The target is a DUF4157 domain-containing protein from an unclassified Ruegeria, possibly just one domain of it.

Target sequence: MKTEEAEKIVKGLRNKKAKTKAIKDEIVGTKATKLDKKLTESLGGVLGADLSGVRIHTGGNAADLCKSLSAKAFTNGKDIYFAKSSDAKNNKLIAHELTHVVQQANGRMPKPMKGKVLVSK

Starting minibinder sequence: QEFEELFKIFMKYAGEGDEFFREAFIRIKNRIKRLEKKGSKKAKEKIKELKEIFRLLFSTYIEEKNN

Computed backbone of the complex, before any changes:
Amino acid sequence: MKTEEAEKIVKGLRNKKAKTKAIKDEIVGTKATKLDKKLTESLGGVLGADLSGVRIHTGGNAADLCKSLSAKAFTNGKDIYFAKSSDAKNNKLIAHELTHVVQQANGRMPKPMKGKVLVSK
Amino acid sequence: QEFEELFKIFMKYAGEGDEFFREAFIRIKNRIKRLEKKGSKKAKEKIKELKEIFRLLFSTYIEEKNN
């Protein structure tokens, strides 16, 4: 991103926040992996949050739930669910989701919610 | 230097509601300043890592505002 482009965008900015939404079904059949260690330590330190328990999910009904939420991903507690497995390996997208999760929890990792998930645009 | 330019732009235009990103970016700047005083190979590697985290967070902040 070029400096001039960034300046124009920042000048016109409006904050958008993640929203809590109900999910239509239980989350089933996903596969979880740990957050990359380097990302866990560096991003956590910068955000002021302990990210060591974060799990990245794909597969199962995650894509269907993302579709019903009109989202590429959603979170519940420390669990992040991506519709596409390629997105689950993209540190930029993971950092985006984690930043929203920590932002909404005021610097702490949120506790799991029953029947509800956090969705950011 | 890209980090310094983007940091200054953020601080110039960010307002109410941007405190989360402001605090994160200040933490990055402060850590880089401390590491620059050390000058070791480890410190230089950590600075590179922190600048990459800055780029990821700054990109996240900007993308949120574009949508």
């Amino acid at each position: 991103m070029k400096t001039e482009e960034a300046e124009k965008i920042v000048k016109g900015l409006r904050n958008k926040k993640a929203k809590t939404k109900a999910i239509k079904d239980e989350i089933v059949g996903t596969k979880a992996t740990k957050l990359d260690k380097k990302l866990t330590e560096s991003l956590g330190g910068v955000l002021g949050a302990d990210l060591s328990g974060v799990r990245i999910h794909t597969g199962g009904n995650a894509a269907d739930l993302c579709k019903s939420l009109s989202a590429k991903a959603f979170t519940n507690g420390k669990d992040i669910y991506f519709a596409k497995s390629s997105d689950a390996k993209n540190n930029k997208l993971i950092a985006h989701e984690l930043t929203h999760v920590v932002q909404q929890a005021n610097g702490r990792m949120p506790k799991p919610m029953k029947g509800k998930v956090l969705v950011s645009k | 230097q890209e980090f310094e330019e983007l940091f200054k732009i953020f601080m110039k235009y960010a307002g109410e509601g941007d405190e989360f990103f402001r605090e994160a970016f200040i933490r990055i700047k402060n850590r880089i300043k401390r590491l620059e005083k050390k000058g070791s190979k480890k410190a230089k590697e950590k600075i590179k890592e922190l600048k990459e985290i800055f780029r990821l967070l700054f990109s996240t902040y900007i993308e949120e505002k574009n949508n």

All structures and effects on binding described here are computed predictions, not laboratory measurements.

## Step 1: position 24

Ala24, in the binder's second helix, only grazes the target's Val46 and Leu47. Should Ala24→Phe be a priority when choosing binders to make?

No, predicted binding falls, so the starting design remains the parent, the best design so far. The edited binder cannot be placed confidently on the target. A phenyl ring probably needs more room than this spot offers.

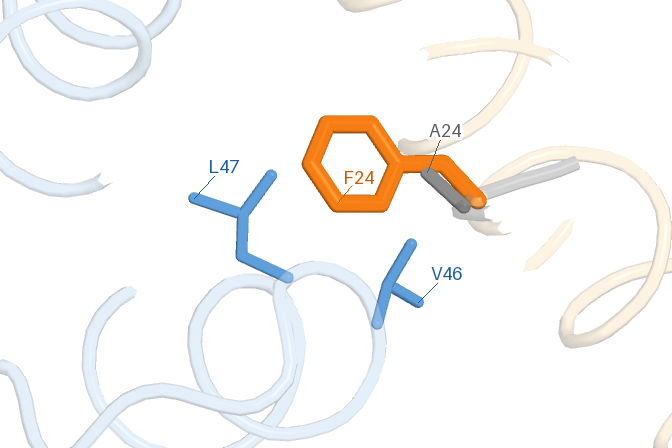
Ala24→Phe beside target Val46 and Leu47, with the old side chain gray, the new one orange and the target's residues blue. These views use one predicted model apiece and draw its polar contacts as dashes; a bond that most other predictions lack is treated as absent in the text.

## Step 2: positions 15 and 61

The binder's Gly15 lies in a loop with no lasting target contact, while Tyr61, in the third helix, brushes target Val10 and Leu13. Are Gly15→Glu and Tyr61→Trp together likely to improve, impair or maintain binding?

They likely maintain it, and the parent stays. Glu15 finds no steady partner, and Trp61 rests against Val10. Losses elsewhere, including the hydrogen bond from binder Tyr13 to target Glu7, may offset the larger ring's contribution.

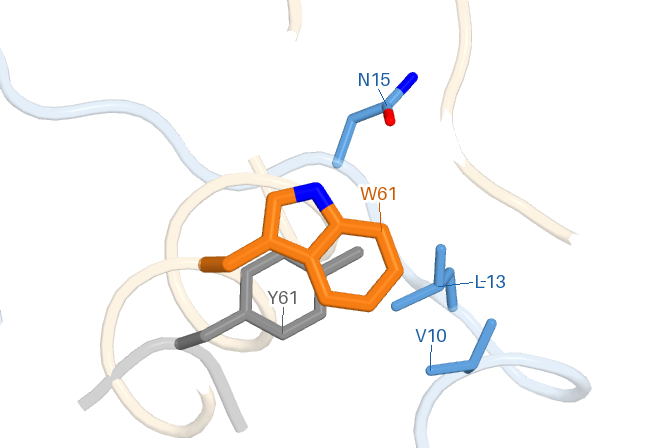
Tyr61→Trp with target Val10, Leu13 and Asn15.

## Step 3: position 21

Phe21, in the binder's second helix, lies against target Thr99. Does Phe21→Asn make for a weaker predicted binder?

Yes, and the edit is dropped. No reliable bound arrangement emerges. A small polar amide is probably a poor substitute for a ring that covers Thr99 and may also support the binder's own core.

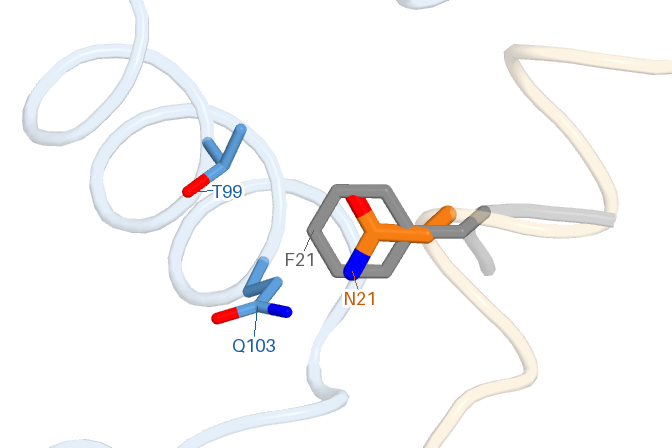
Phe21→Asn with target Thr99 and Gln103.

## Step 4: positions 57 and 61

In the binder's third helix, Leu57 nestles against target Leu43, Leu47 and Thr99, and Tyr61 skims Val10 and Leu13. Do Leu57→Met and Tyr61→Trp bring stronger predicted binding than the parent's?

No, predicted binding weakens and the modelled complex becomes uncertain, so neither is kept. Trp61 is tolerated in step 2, which casts suspicion on Met57 without isolating it. This hydrophobic patch may prefer leucine's branched shape to a flexible chain.

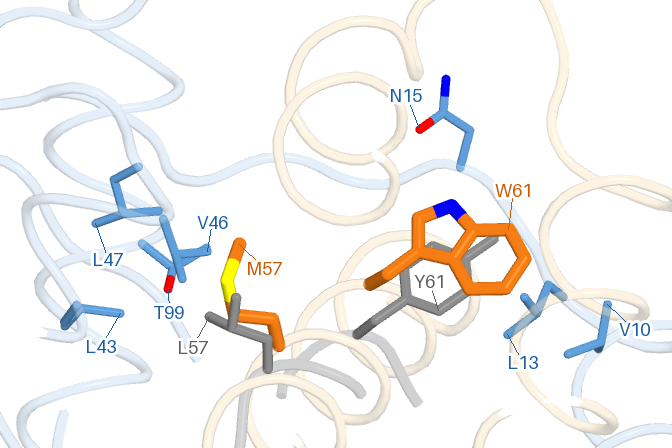
Leu57→Met and Tyr61→Trp with target residues including Val10, Leu13, Leu43, Leu47 and Thr99.

## Step 5: position 20

From the binder's second helix, Phe20 reaches target Leu47, Thr99, Val102 and Gln103. Is Phe20→Leu expected to enhance or reduce affinity?

It is expected to enhance it, and this design becomes the parent. Leu20 touches the same residues with less bulk. Binder Glu23 gains a salt bridge to target Arg108 and binder Tyr61 settles on target Val10, although binder Glu64 stops packing against target His100. The smaller side chain may let the helix seat more comfortably.

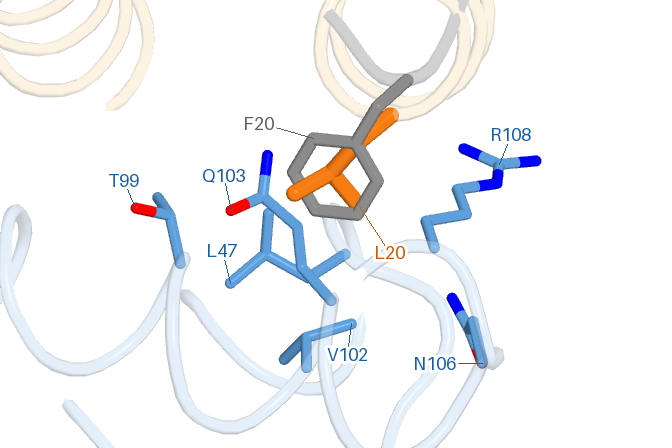
Phe20→Leu with target residues including Leu47, Thr99, Val102, Gln103 and Arg108.

## Step 6: positions 23 and 57

The binder's Glu23, in the second helix, pairs with target Arg108, and its Leu57 now rests on target Leu43 and Leu47. Are Glu23→Ser and Leu57→Ala good or bad for predicted binding?

Very bad, and both are discarded. The prediction offers no dependable placement. Serine cannot form the salt bridge and alanine leaves much of the hydrophobic patch uncovered, so either or both could be responsible.

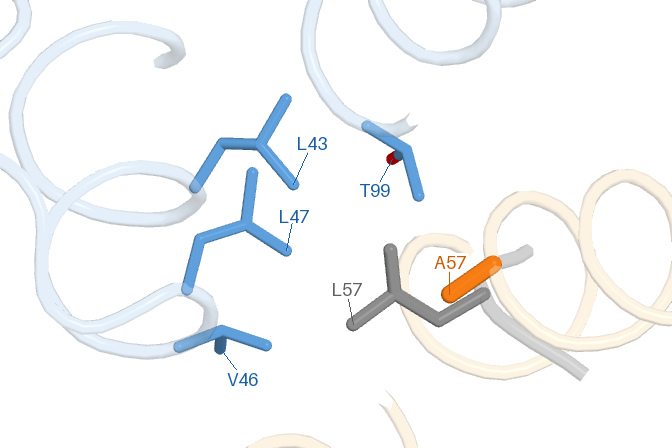
Leu57→Ala with target Leu43, Val46, Leu47 and Thr99.

## Step 7: position 63

Glu63, in the binder's third helix, forms a salt bridge with target Lys92. Does Glu63→Gln deserve priority among binders to make?

Not particularly, since predicted binding is about the same, and the parent stands. Gln63 only brushes target Lys92, Leu93 and His96. The salt bridge seems to add little, as is common when water competes for both charges.

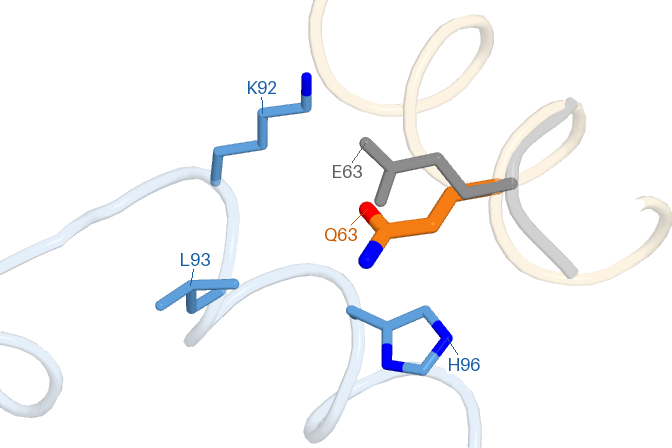
Glu63→Gln with target Lys92, Leu93 and His96.

## Step 8: positions 24 and 67

The binder's Ala24 now sits against target Val46, while Asn67, at its tail, hardly reaches target Lys16. Are Ala24→Ser and Asn67→Gln likely to improve, impair or maintain binding?

They likely improve it, and both enter the parent. Ser24 keeps the contact with Val46 and adds a hydrogen bond to its backbone, while Gln67's backbone hydrogen-bonds to Lys16. Binder Tyr61 loses its packing on target Val10. Serine plausibly offers a polar group in a space too tight for phenylalanine, but the credit cannot be divided between the edits.

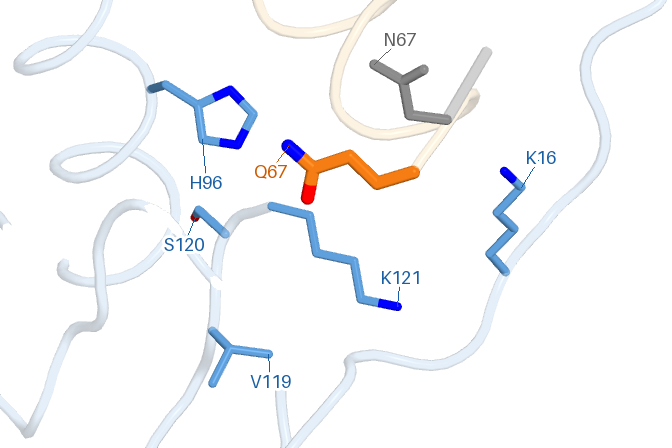
Asn67→Gln with target residues including Lys16, Val119, Ser120 and Lys121.

## Step 9: position 9

Ile9, in the binder's first helix, lies across target Thr3, Glu7 and Val10. Does Ile9→Lys weaken predicted binding?

Yes, greatly, and the parent keeps Ile9. Lys9 holds no steady contact, despite the prospect of pairing with Glu7. Binder Glu5 also loses its hydrogen bond to Thr3, and binder Tyr13 lets go of Glu7. Isoleucine's nonpolar bulk appears to anchor this helix to the target.

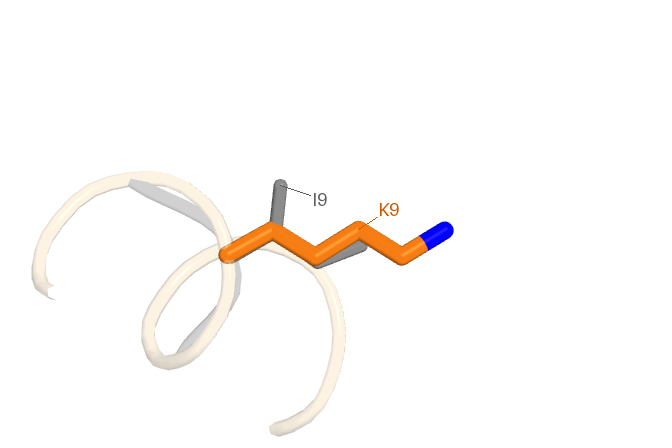
Ile9→Lys, with the old binder laid onto the new pose and no target residue near enough to draw.

## Step 10: positions 20 and 60

The binder's Leu20 contacts target Leu47, Thr99, Val102 and Gln103, and Thr60, in its third helix, leans on target His96. Do Leu20→Phe and Thr60→Ile give stronger predicted binding than the parent's?

No, it is far weaker, and neither is retained. Phe20 misses Thr99, which binder Ile60 and Leu57 now touch, and Ile60 still meets His96. Binder Glu19 and Glu23 lose target Arg108, and Leu57 leaves target Leu43. Step 5 suggests that restoring the ring is part of the cost, though Ile60 may add crowding.

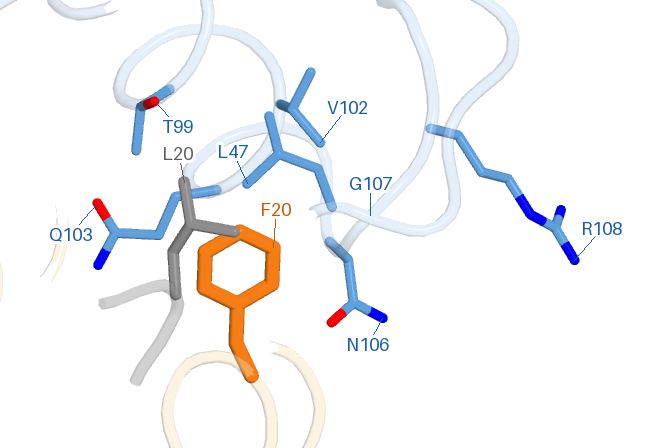
Leu20→Phe with target residues including Leu47, Thr99, Val102, Gln103 and Arg108.

## Step 11: positions 57 and 58

In the binder's third helix, Leu57 covers target Leu43 and Leu47, and Phe58 touches target Val10. Are Leu57→Phe and Phe58→Asp expected to enhance or reduce affinity?

They are expected to reduce it sharply, so the parent is unchanged. The binder's position on the target becomes unclear. A ring may fit poorly at 57, and aspartate puts a charge against a nonpolar surface, but their effects cannot be separated.

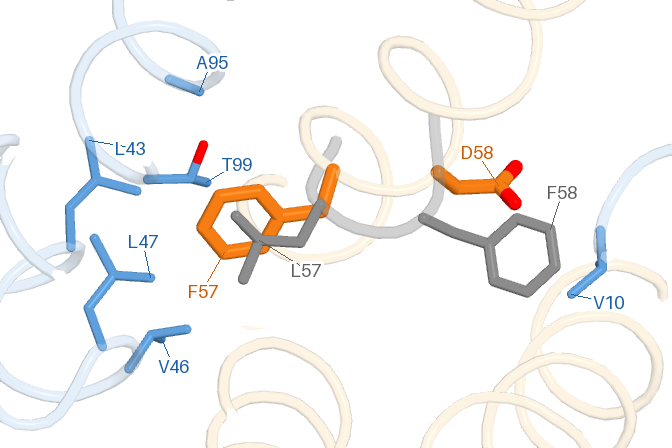
Leu57→Phe and Phe58→Asp with target residues including Val10, Leu43, Leu47 and Thr99.

## Step 12: positions 27 and 64

Arg27, in the binder's second helix, hydrogen-bonds to the backbone of target Val46. Glu64, in the third, hydrogen-bonds to target His96 and His100. Good or bad for predicted binding: Arg27→Asp with Glu64→Leu?

Very bad, and both are left behind. No convincing complex is predicted. Aspartate cannot donate a hydrogen bond to a backbone carbonyl as arginine can, and leucine's side chain cannot bond to the histidines. Either loss might account for the drop.

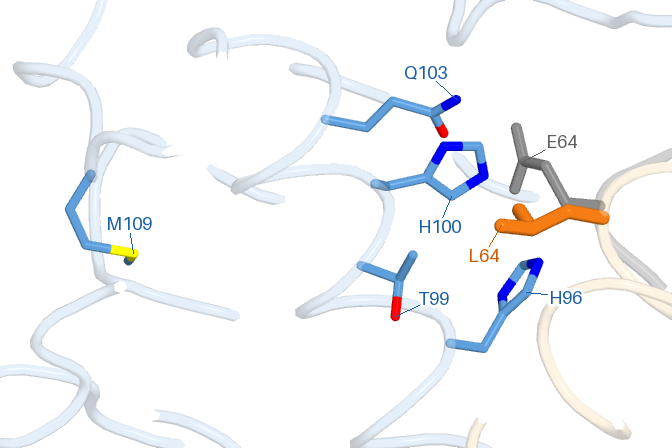
Glu64→Leu with target residues including His96, Thr99 and His100.

## Step 13: position 60

The binder's Thr60 rests against target His96. Should Thr60→Val be prioritized when picking binders to make?

Yes, predicted binding rises, and Val60 joins the parent. It keeps His96 and also reaches target Ala95. Valine replaces threonine's hydroxyl with a methyl at nearly the same size, which probably suits this contact without the extra length of isoleucine.

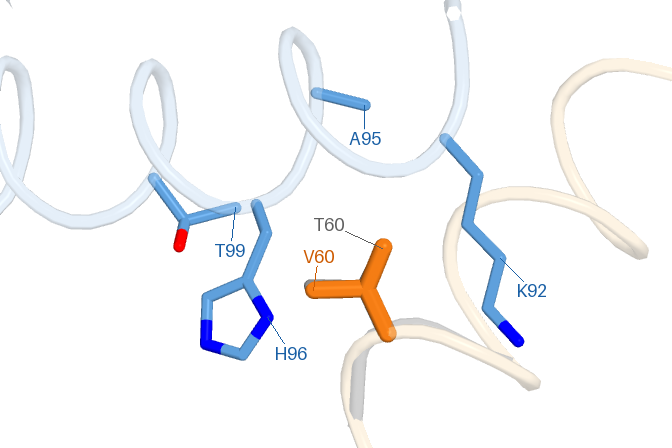
Thr60→Val with target Lys92, Ala95, His96 and Thr99.

## Step 14: position 5

Glu5, in the binder's first helix, touches and hydrogen-bonds to target Thr3. Is Glu5→Tyr likely to improve, impair or maintain binding?

It likely maintains it, and the parent stays. Tyr5 lies against Thr3 and hydrogen-bonds to target Glu7 instead. Binder Ile9 slips off Thr3, and binder Glu16 loses its backbone bond to target Asn15. The gains and losses seem to balance.

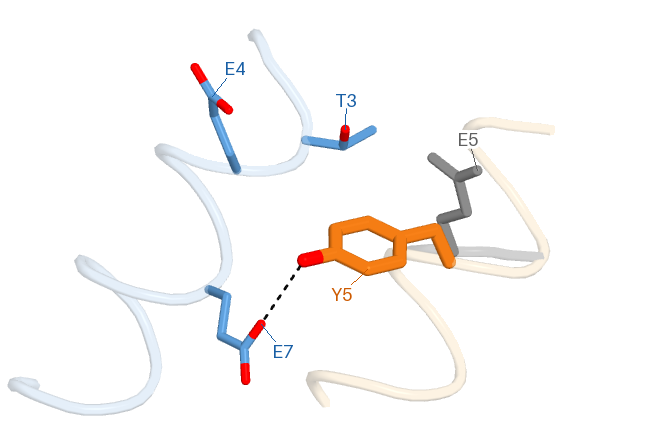
Glu5→Tyr with target Thr3, Glu4 and Glu7.

## Step 15: position 28

Ile28, in the binder's second helix, presses on target Val46. Does Ile28→Phe leave the binder weaker in the prediction?

Yes, and Ile28 is kept. Phe28 has no lasting target contact. Binder Ser24, Arg27 and Glu49 pick up target Leu47, Gly48 and Lys38 respectively, but binder Lys12 loses its salt bridge to target Glu7 and binder Phe58 leaves target Val10. The ring apparently fits poorly beside Val46 and shifts the binder.

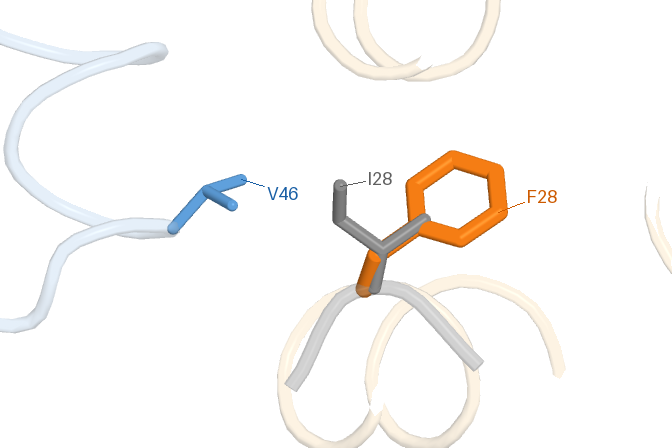
Ile28→Phe with target Val46.

## Step 16: positions 5 and 16

The binder's Glu5 touches and hydrogen-bonds to target Thr3, and its loop residue Glu16 bonds through its backbone to target Asn15. Do Glu5→Ile and Glu16→Ile produce stronger predicted binding than the parent's?

No, they roughly match it and are not adopted. Ile5 touches Thr3 without the hydrogen bond, while binder Ile9 loses that contact. Ile16 preserves the backbone bond, which needs no particular side chain. Neither glutamate appears essential.

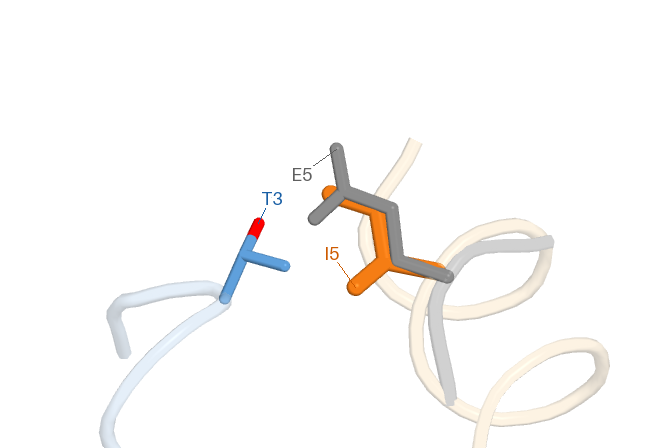
Glu5→Ile with target Thr3.

## Step 17: positions 20 and 27

The binder's Leu20 sits among target Leu47, Thr99, Val102 and Gln103, and its Arg27 hydrogen-bonds to the backbone of target Val46 and Leu47. Are Leu20→Tyr and Arg27→Met expected to enhance or reduce affinity?

They are expected to reduce it greatly, and both are set aside. The modelled binder finds no reliable seat. Tyrosine returns a ring to a site that seems to prefer leucine, and methionine lacks arginine's hydrogen-bond donors, so both may contribute.

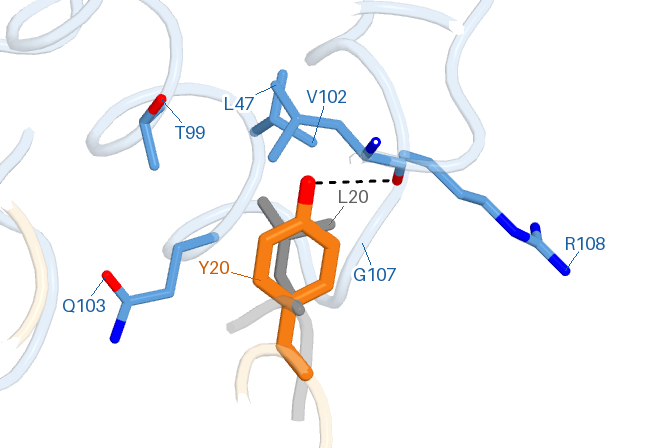
Leu20→Tyr with target residues including Leu47, Thr99, Val102 and Gln103.

## What does this target want from a binder?

The best design is the one from step 13, carrying Phe20→Leu, Ala24→Ser, Thr60→Val and Asn67→Gln. It is predicted to bind far better than the starting design, with a confidently modelled interface.

Its sequence is: QEFEELFKIFMKYAGEGDELFRESFIRIKNRIKRLEKKGSKKAKEKIKELKEIFRLLFSVYIEEKNQ

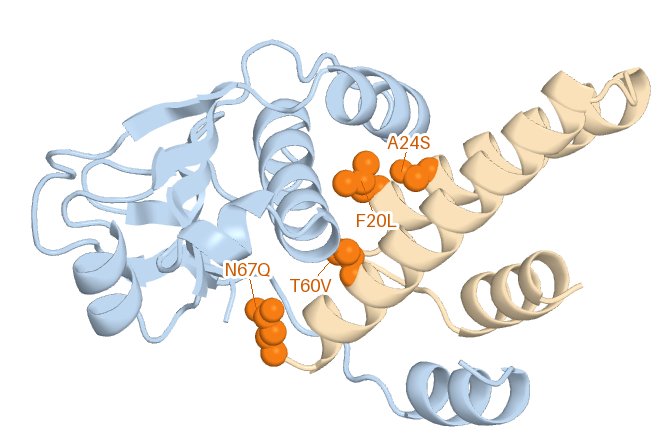
The whole final complex, with the target pale blue, the binder pale orange and side chains that differ from the start as orange spheres.

The predictions favor nonpolar side chains of well-matched size. On the binder, that means Leu20 against target Leu47, Thr99, Val102 and Gln103, Ile28 against Val46, and Val60 against Ala95 and His96. Binder Ile9 appears to secure the target's Thr3, Glu7 and Val10, and binder Phe21 covers Thr99. Binder Leu57, on target Leu43 and Leu47, also looks important, though it is only ever changed alongside another residue.

The favored designs also carry polar groups with specific partners. Binder Ser24 and Arg27 bond to the target backbone around Val46, binder Glu23 pairs with target Arg108, and binder Glu64 meets target His96 and His100. The evidence for these, and for binder Gln67 and Phe58, comes from paired edits and is less certain. Binder positions 5, 15, 16, 61 and 63 seem more forgiving.

The predictions argue against aromatic rings at binder positions 20, 24 and 28, and against trading the hydrophobic residues at 9 and 21 for charged or polar ones.